# Fitting an antibody to a BON domain-containing protein

How can one antibody suit a surface that mixes hydrophobic side chains, exposed loop backbone and an acidic helix? Hydrophobic groups favour burial, while polar groups need new partners when they give up water. This is the problem posed by a site on a BON domain-containing protein from Microvirga.

Target sequence: MPDLHVLTSNQQPMDQDNNIVLTEVVRPGRGMEYTVTVSIDGTAIAVSGPFLTLDDAVDQANDQAKHYALDPIYFRREQA

Starting antibody Fv: VH: QVQLKESGPGLVAPSQSLSITCTVSGFSFTYSAMSWIRQPPGKGLEWLGVIRFLDSTNYNSAFLSRLSISKDNSKSQVFLKMNSLQTDDTAIYYCVRYGDRGLDVWGAGTTVTVSS VL: DVLMTQTPLSLPVSLGDQASISCRSSQSLVLNNGDSILEWYLQKPGQSPQLLIYKASNRASGVPDRFSGSGSGTDFTLKINRVEAEDLGLYYCFQPLYEPQTFGGGTKLEIK

The two are predicted to dock like this:
Amino acid sequence: MPDLHVLTSNQQPMDQDNNIVLTEVVRPGRGMEYTVTVSIDGTAIAVSGPFLTLDDAVDQANDQAKHYALDPIYFRREQA
Amino acid sequence: QVQLKESGPGLVAPSQSLSITCTVSGFSFTYSAMSWIRQPPGKGLEWLGVIRFLDSTNYNSAFLSRLSISKDNSKSQVFLKMNSLQTDDTAIYYCVRYGDRGLDVWGAGTTVTVSS
Amino acid sequence: DVLMTQTPLSLPVSLGDQASISCRSSQSLVLNNGDSILEWYLQKPGQSPQLLIYKASNRASGVPDRFSGSGSGTDFTLKINRVEAEDLGLYYCFQPLYEPQTFGGGTKLEIK
Repeated sequence: MPDLHVLTSNQQPMDQDNNIVLTEVVRPGRGMEYTVTVSIDGTAIAVSGPFLTLDDAVDQANDQAKHYALDPIYFRREQA
Repeated sequence: QVQLKESGPGLVAPSQSLSITCTVSGFSFTYSAMSWIRQPPGKGLEWLGVIRFLDSTNYNSAFLSRLSISKDNSKSQVFLKMNSLQTDDTAIYYCVRYGDRGLDVWGAGTTVTVSS
Repeated sequence: DVLMTQTPLSLPVSLGDQASISCRSSQSLVLNNGDSILEWYLQKPGQSPQLLIYKASNRASGVPDRFSGSGSGTDFTLKINRVEAEDLGLYYCFQPLYEPQTFGGGTKLEIK
């Protein structure tokens, strides 16, 4: 089980051009939704989701991180 | 083996507070959504709330201000606290995991009776 | 809050009958990816509830194929093709998409 590297509101991935970010999307009146975004050379090349559980999103992020050789997997919470 | 076990006070007087502990074994719940659900005698299931990664919580608005859900990852425990109990809070209280397919792991429940 | 309306409240059957239970939600339960986020649970007498169906139509692990779920959006159905004694109990539909998350009122499947 990977350790997620939590980004606060003022933090960015160490490599800003090549990263994988798991985002928790907060919407009023809704349950949580999760997306996984892979960025290569500053461009988001894959967006996966929405997932209803963090466990599903982590599974997807692990597969994507292995495929693109990205480490660590970042976690961010965002308002929709 | 994945298990959830609720432990609560059994009998509680009206106007008092309820504390229930859910002990988790057989999996790491750090990333899990852990829910509390109750069932009054002869009635249906009622969702109370959920705690998620980084202690993010949501509560049923019908119970607003009376509910508090917390957890302690180091003890593998999830906690439910409910204030100002009345007789209609008598129910079986369940600790439940919301997994990738739904509410997939349920505790056996603990019965709380509110009576004077 | 999303109201989940189940019908019937009581469903008396003989063993081997087909059974059909309806669940209607007051709001659409469609996620942006097209999935309908509706779950079915069975509570056998004296037991905790157990998951039967997720995403409206997918059987959970270990659930016999005589159980099938259908529907989308706001109207959903659980069917049991040949009722067995172990199928008796309380059936609930559930939506986790909106908060508060809500159950239907339940349907008691019982021997007539």

All structures and binding outcomes here are computed, not measured. Residues are numbered sequentially along each chain, rather than by an antibody convention. Each step makes one or two replacements in the reference, the best design so far.

## Step 1: light-chain E99T

Light-chain E99, in CDR-L3, lies against target R30 and G31 and shares a backbone hydrogen bond with G29. Does E99T favour binding or disfavour it?

Prediction: It favours binding, and the variant becomes the reference. Threonine keeps the bond to target G29 and adds one to the R30 backbone, which may explain the gain. Elsewhere, heavy-chain L54 reaches target R77, and light-chain N32 meets target P50.

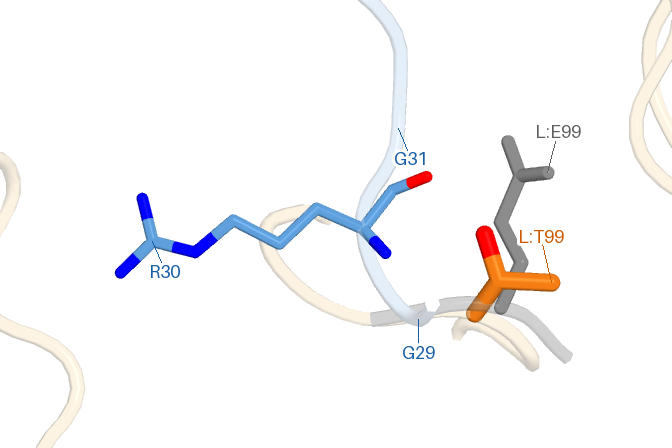
Light-chain E99T beside target G29, R30 and G31, with the old side chain gray, the new one orange and target residues blue. Throughout, dashed lines are the polar contacts of just the one model drawn; the description keeps to bonds found in a majority of the models.

## Step 2: heavy-chain F53L and light-chain T99E

Heavy-chain F53, in CDR-H2, nestles among target L4, V6, L54 and F75, while light-chain T99 bonds to target G29 and R30. Would the F53L and T99E variant be preferred over the reference?

Prediction: No, the reference binds far better. The variant cannot be placed reliably on the target. Undoing step 1 probably contributes, but the size of the loss suggests that leucine also fills the hydrophobic patch less well than an aromatic ring.

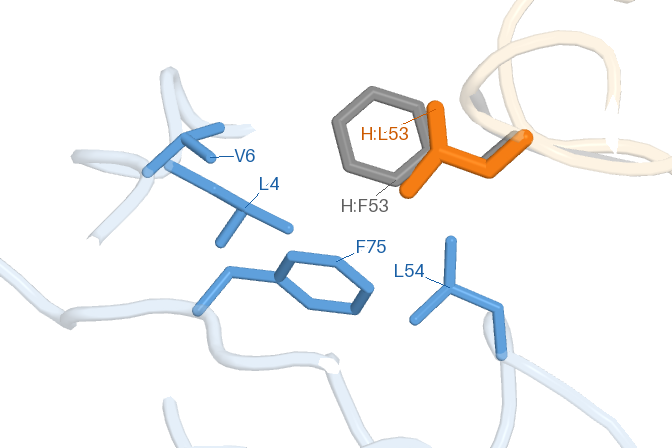
Heavy-chain F53L with target L4, V6, L54 and F75.

## Step 3: heavy-chain N58F

Heavy-chain N58, in CDR-H2, only grazes target R30, G31 and M32. Does N58F lose or gain affinity?

Prediction: It loses a great deal and is set aside. No dependable bound arrangement emerges, so contacts cannot explain the result. Perhaps a large ring crowds this target loop.

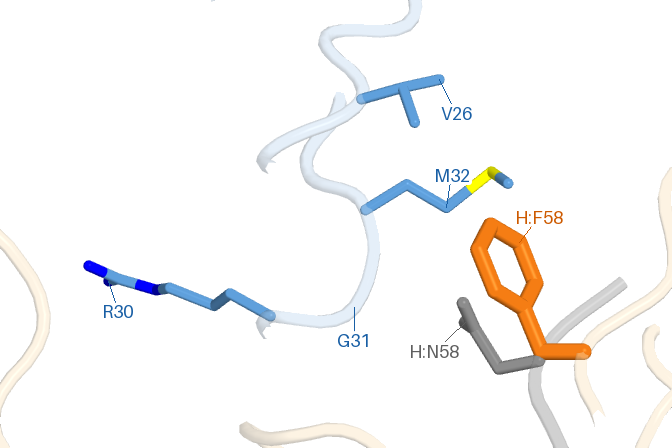
Heavy-chain N58F with target V26, R30, G31 and M32.

## Step 4: light-chain I37L

Light-chain I37, in CDR-L1, rests against target L52. Is the I37L variant worse at binding than the reference?

Prediction: Yes, far worse, so isoleucine stays. The variant's position on the target is uncertain. Since the two side chains share size and hydrophobic character, the location of the branch may be what matters.

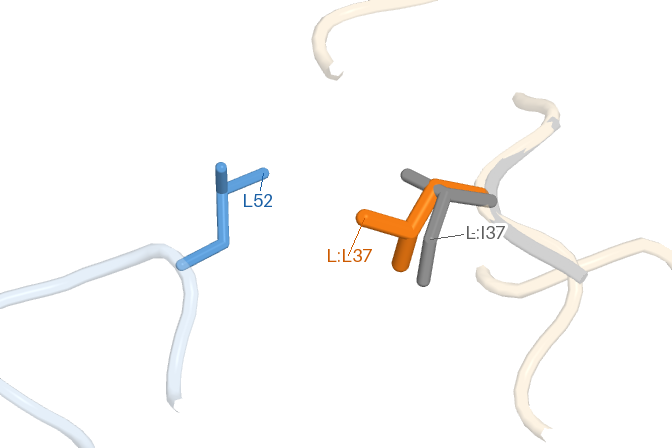
Light-chain I37L with target L52.

## Step 5: heavy-chain Y98S and light-chain T99E

Heavy-chain Y98, in CDR-H3, leans on target T53, and light-chain T99 bonds to the backbone of target G29 and R30. Do Y98S and T99E together favour binding or disfavour it?

Prediction: They favour it strongly, and both carry forward. Serine hardly reaches target T53, and glutamate resumes its original contacts. Heavy-chain Y31, S32 and D100 gain contacts with target V58, D55 and F51 respectively, and D100 no longer sits near the like charge of target D59.

This design differs from the start only by heavy-chain Y98S, so that replacement earns the credit. Removing the bulky ring may let neighbouring loops settle against the target.

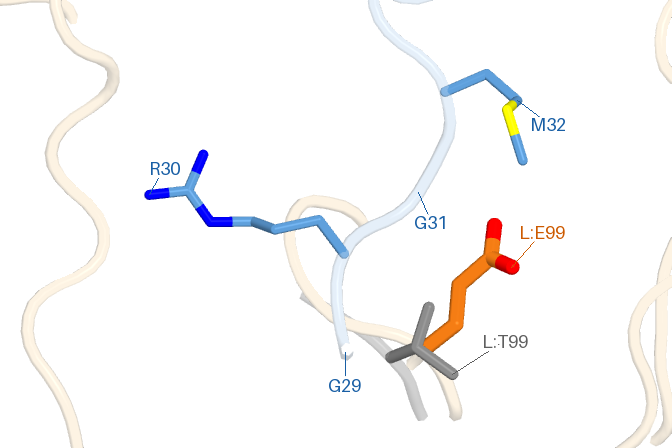
Light-chain T99E with target G29, R30, G31 and M32.

## Step 6: heavy-chain L54E and light-chain L31D

Heavy-chain L54, in CDR-H2, touches target V6 and F75, while light-chain L31, in CDR-L1, touches target E33 and P50. Would the L54E and L31D variant be preferred?

Prediction: No, the reference binds much better, and the variant yields no trustworthy complex. Burying an acid against hydrophobic groups is usually costly, and aspartate might also repel target E33. Either replacement could be responsible.

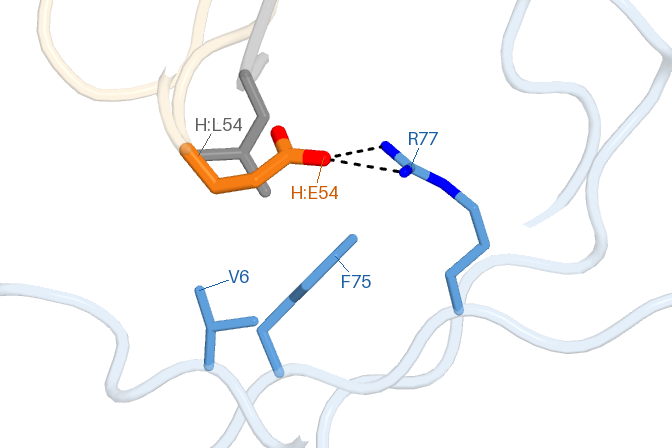
Heavy-chain L54E with target V6, F75 and R77.

## Step 7: heavy-chain G99K and light-chain N32S

Heavy-chain G99, in CDR-H3, brushes target T53, and light-chain N32, in CDR-L1, brushes target R27. With G99K and N32S, is affinity lost or gained?

Prediction: It is gained, making this the new reference. Lysine forms a salt bridge with target D56, while serine only skims target E33 and P50. A positive charge facing the acidic helix is a plausible reason, although this step does not separate the two replacements.

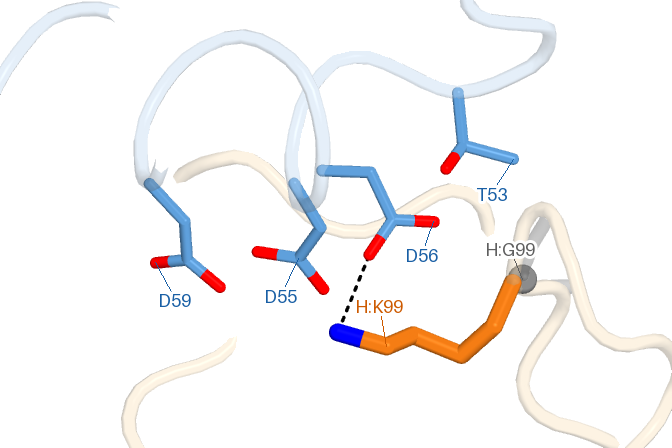
Heavy-chain G99K with target T53, D55, D56 and D59.

## Step 8: heavy-chain K99R and light-chain S32L

Heavy-chain K99 pairs with target D56, and light-chain S32 lies at the fringe of target E33 and P50. Is the K99R and S32L variant worse at binding?

Prediction: No, they are comparable, and the reference stays. Arginine bridges to target D56 and D59 and touches D55. Leucine finds no lasting partner, and light-chain L31 loses target E33. Either positive residue seems suitable, though opposing effects could be cancelling.

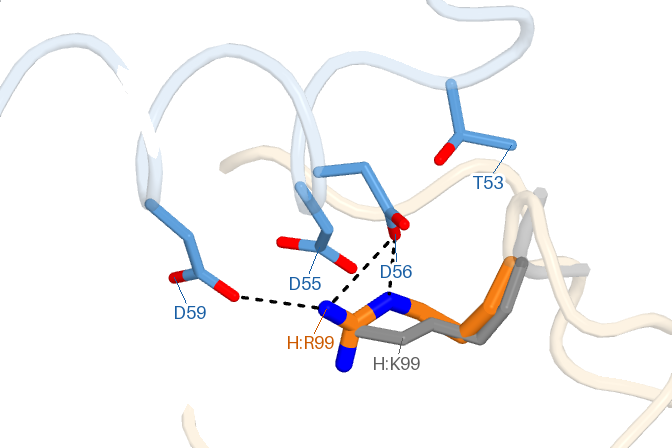
Heavy-chain K99R with target T53, D55, D56 and D59.

## Step 9: heavy-chain S32A and S98E

Heavy-chain S32, in CDR-H1, hydrogen-bonds to target D55, while heavy-chain S98 scarcely meets target T53. Do S32A and S98E favour binding or disfavour it?

Prediction: Neither, it seems, and they are not kept. Alanine gives up the hydrogen bond, and glutamate makes only marginal contact with target T53. A new salt bridge from heavy-chain K99 to target D55 may compensate.

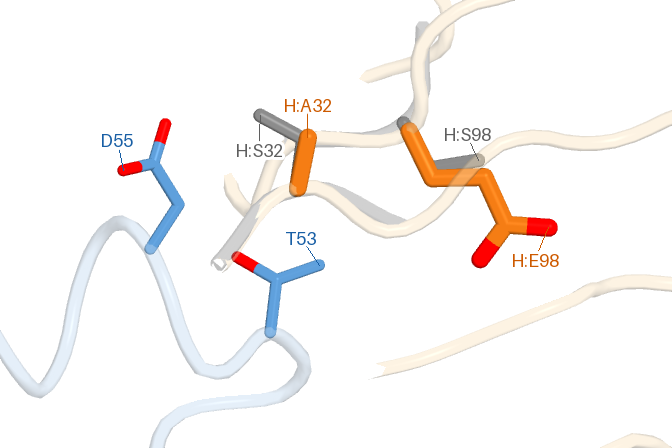
Heavy-chain S32A and S98E with target T53 and D55.

## Step 10: heavy-chain D100S

Heavy-chain D100, in CDR-H3, fits against target F51, L52 and D56 and hydrogen-bonds with L52, T53 and D56, despite sharing the charge of D56. Would D100S be preferred?

Prediction: No, the reference binds better. Serine removes the like charge and keeps most of the hydrogen bonding, but loses a bond to target T53 and the close fit against F51 and L52. These interactions appear to outweigh any repulsion.

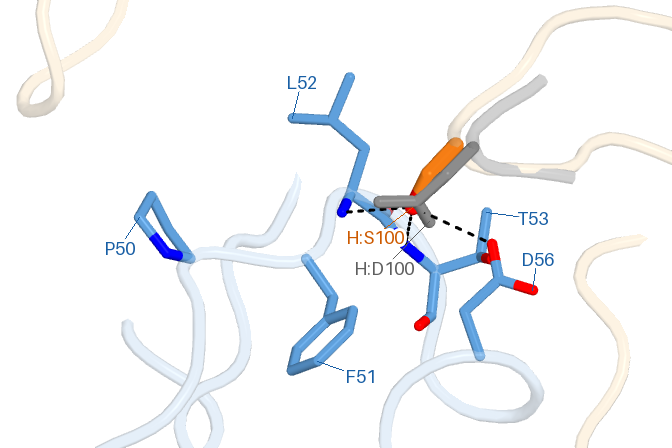
Heavy-chain D100S with target F51, L52, T53 and D56.

## Step 11: heavy-chain L54T and light-chain Y98W

In this reference, heavy-chain L54 contacts target V6, and light-chain Y98, in CDR-L3, lies along target R30. Does the L54T and Y98W variant lose or gain affinity?

Prediction: It loses affinity and is dropped. Threonine touches target F75 instead of V6, while tryptophan stays on R30. Poorer hydrophobic coverage or an awkward larger ring could be the cause; the contacts do not settle which.

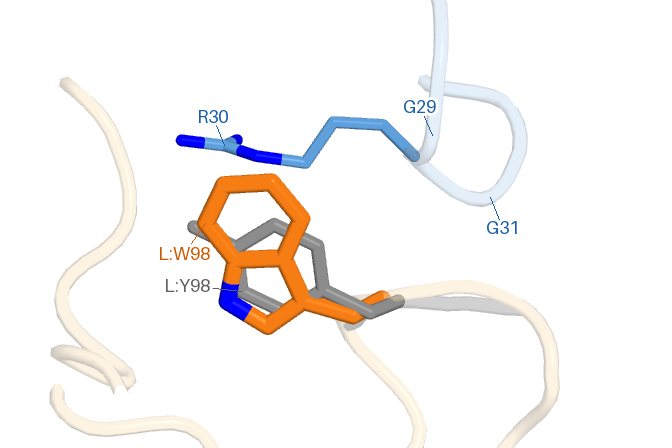
Light-chain Y98W with target G29, R30 and G31.

## Step 12: heavy-chain D100Y

Heavy-chain D100 holds target F51, L52, T53 and D56, where a loop runs into the helix. Is D100Y worse at binding than the reference?

Prediction: Yes, much worse, so aspartate stays. Tyrosine still touches target D56 and bonds to T53 and D56 through its own backbone, but the side-chain hydrogen bonds and the F51 and L52 contacts vanish. Together with the milder loss for serine, this suggests a need for a compact hydrogen-bond acceptor.

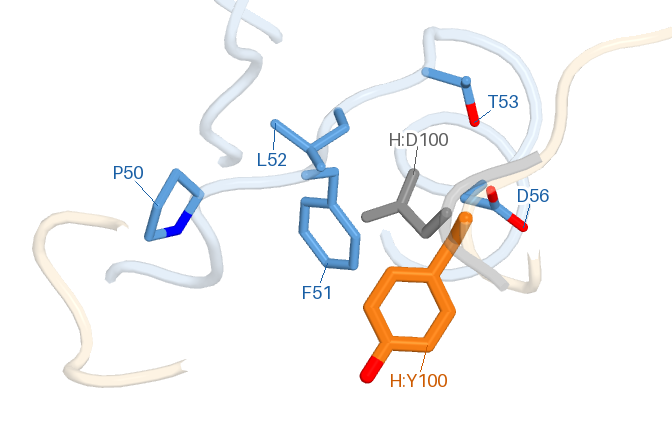
Heavy-chain D100Y with target F51, L52, T53 and D56.

## Step 13: heavy-chain K99Y

Heavy-chain K99 makes a salt bridge with target D56. Does K99Y favour binding or disfavour it?

Prediction: It disfavours binding, and lysine remains. Tyrosine rests on target D55 but cannot form the bridge. This single replacement supports the inference from steps 7 and 8 that positive charge helps here.

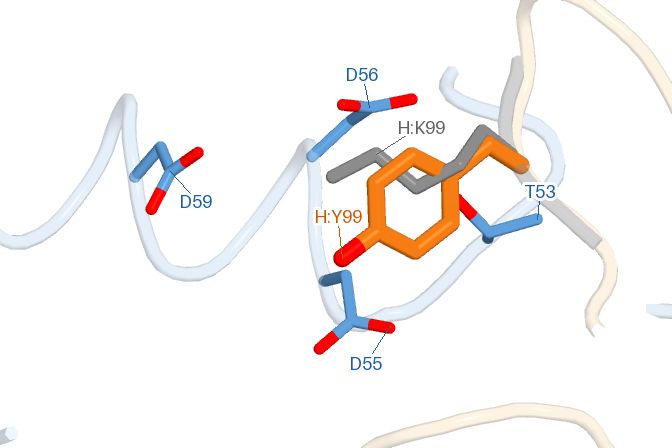
Heavy-chain K99Y with target T53, D55, D56 and D59.

## Step 14: light-chain L31A and E99T

Light-chain L31 covers target E33, P50 and L52, and light-chain E99 runs alongside target G29, R30 and G31. Would the L31A and E99T variant be preferred?

Prediction: No, the reference is far ahead. Alanine has no consistent contact, and threonine keeps only the backbone bond to target G29. Because E99T helps in step 1, shortening the leucine is the likelier cause, although threonine here lacks its earlier bond to target R30.

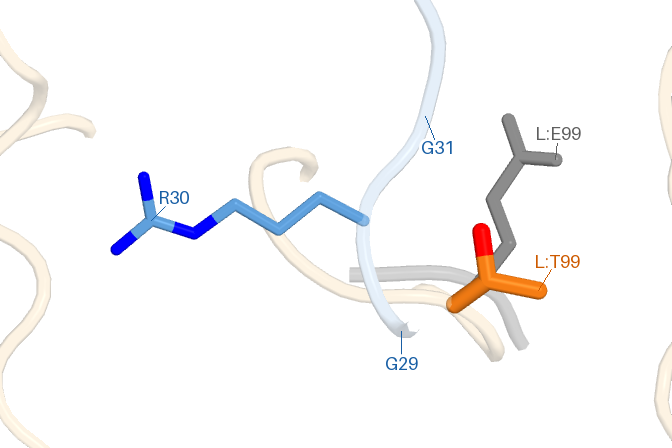
Light-chain E99T with target G29, R30 and G31.

## Step 15: heavy-chain R52L and light-chain N33Y

Heavy-chain R52, in CDR-H2, presses against target M32, and light-chain N33, in CDR-L1, against target P50. With R52L and N33Y, is affinity lost or gained?

Prediction: Much is lost, and the reference stands. Both new residues keep those partners, but light-chain L31 comes away from target E33, P50 and L52. The tyrosine may displace its own loop, though a cost from removing arginine cannot be excluded.

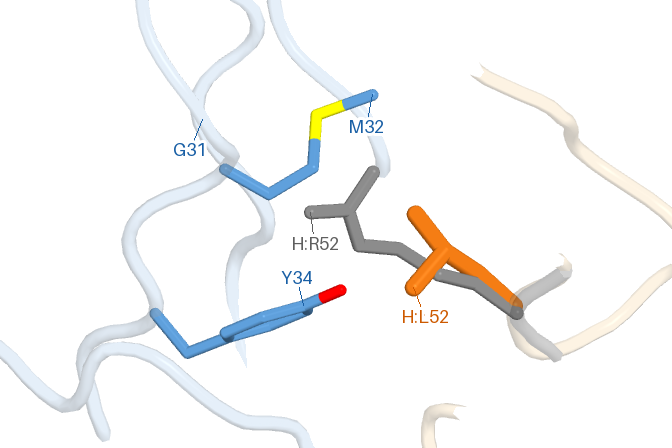
Heavy-chain R52L with target G31, M32 and Y34.

## Step 16: heavy-chain S28R and L54F

Heavy-chain S28, in CDR-H1, has no regular target partner, while heavy-chain L54 touches target V6. Is the S28R and L54F variant worse at binding?

Prediction: Yes, by a wide margin, and neither is kept. Arginine forms salt bridges with target D55 and D59, and phenylalanine contacts V6 and F75. However, heavy-chain Y31 loses target M1, heavy-chain F53 loses target V6, and heavy-chain D100 loses a backbone bond to target T53. The added bulk may disturb these central contacts.

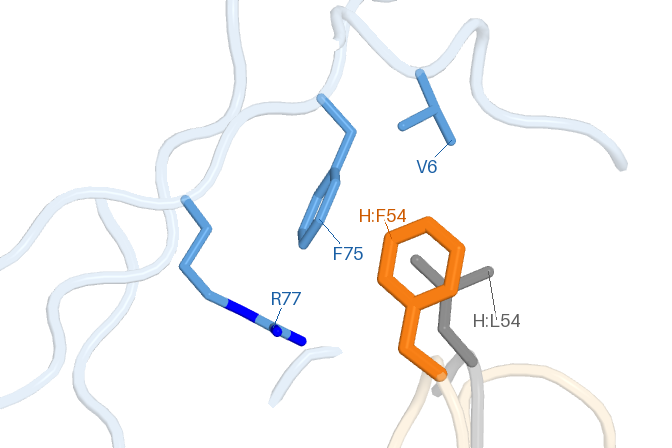
Heavy-chain L54F with target V6, F75 and R77.

## Step 17: heavy-chain S32R and light-chain S32M

Heavy-chain S32 hydrogen-bonds to target D55, and light-chain S32 lightly touches target E33 and P50. Do S32R and S32M favour binding or disfavour it?

Prediction: They strongly disfavour it, leaving the reference unchanged. Arginine gains a salt bridge with target D55, while methionine makes no persistent contact. The contacts do not explain the loss, though crowding is possible.

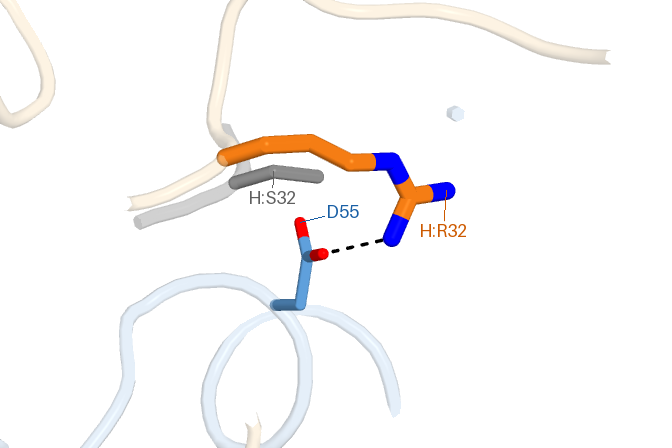
Heavy-chain S32R with target D55.

## Which design ranks highest?

The step 7 design does, with predicted binding far better than that of the start. It carries heavy-chain Y98S and G99K and light-chain N32S, with light-chain position 99 back at glutamate.

Final sequence: VH: QVQLKESGPGLVAPSQSLSITCTVSGFSFTYSAMSWIRQPPGKGLEWLGVIRFLDSTNYNSAFLSRLSISKDNSKSQVFLKMNSLQTDDTAIYYCVRSKDRGLDVWGAGTTVTVSS VL: DVLMTQTPLSLPVSLGDQASISCRSSQSLVLSNGDSILEWYLQKPGQSPQLLIYKASNRASGVPDRFSGSGSGTDFTLKINRVEAEDLGLYYCFQPLYEPQTFGGGTKLEIK

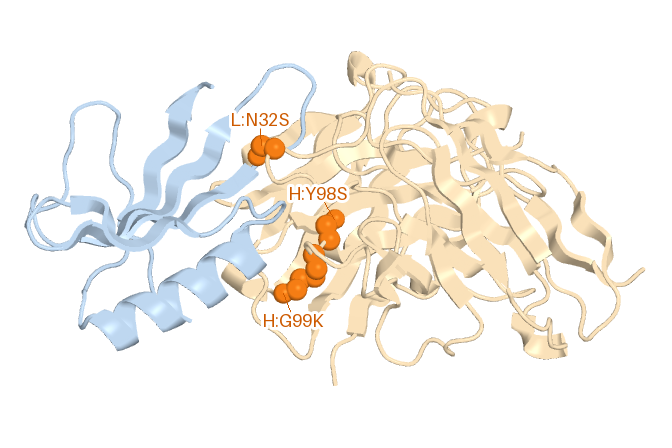
The whole final complex, with the target pale blue, the binder pale orange and side chains that differ from the start as orange spheres.

## What does this target want from a binder?

On the hydrophobic patch around target L4, V6, L54 and F75, the predictions favour aromatic heavy-chain Y31 and F53 with aliphatic heavy-chain L54 alongside, although the case for Y31 rests on contacts alone. Around target P50 and L52, they favour leucine at light-chain 31 and isoleucine at light-chain 37. Light-chain residues 97 to 99 hold the target's G29 to G31 loop, partly through backbone hydrogen bonds.

Near the acidic helix, the favoured heavy-chain pattern is a non-aromatic residue such as serine at 98, a positive charge at 99 and aspartate at 100 to bond with target L52 and T53.

The predictions argue against acids facing the hydrophobic patches and against aromatic rings at heavy-chain 58, 98, 99 or 100. They also caution against adding bulk at the edges for extra salt bridges, which need not improve the overall fit.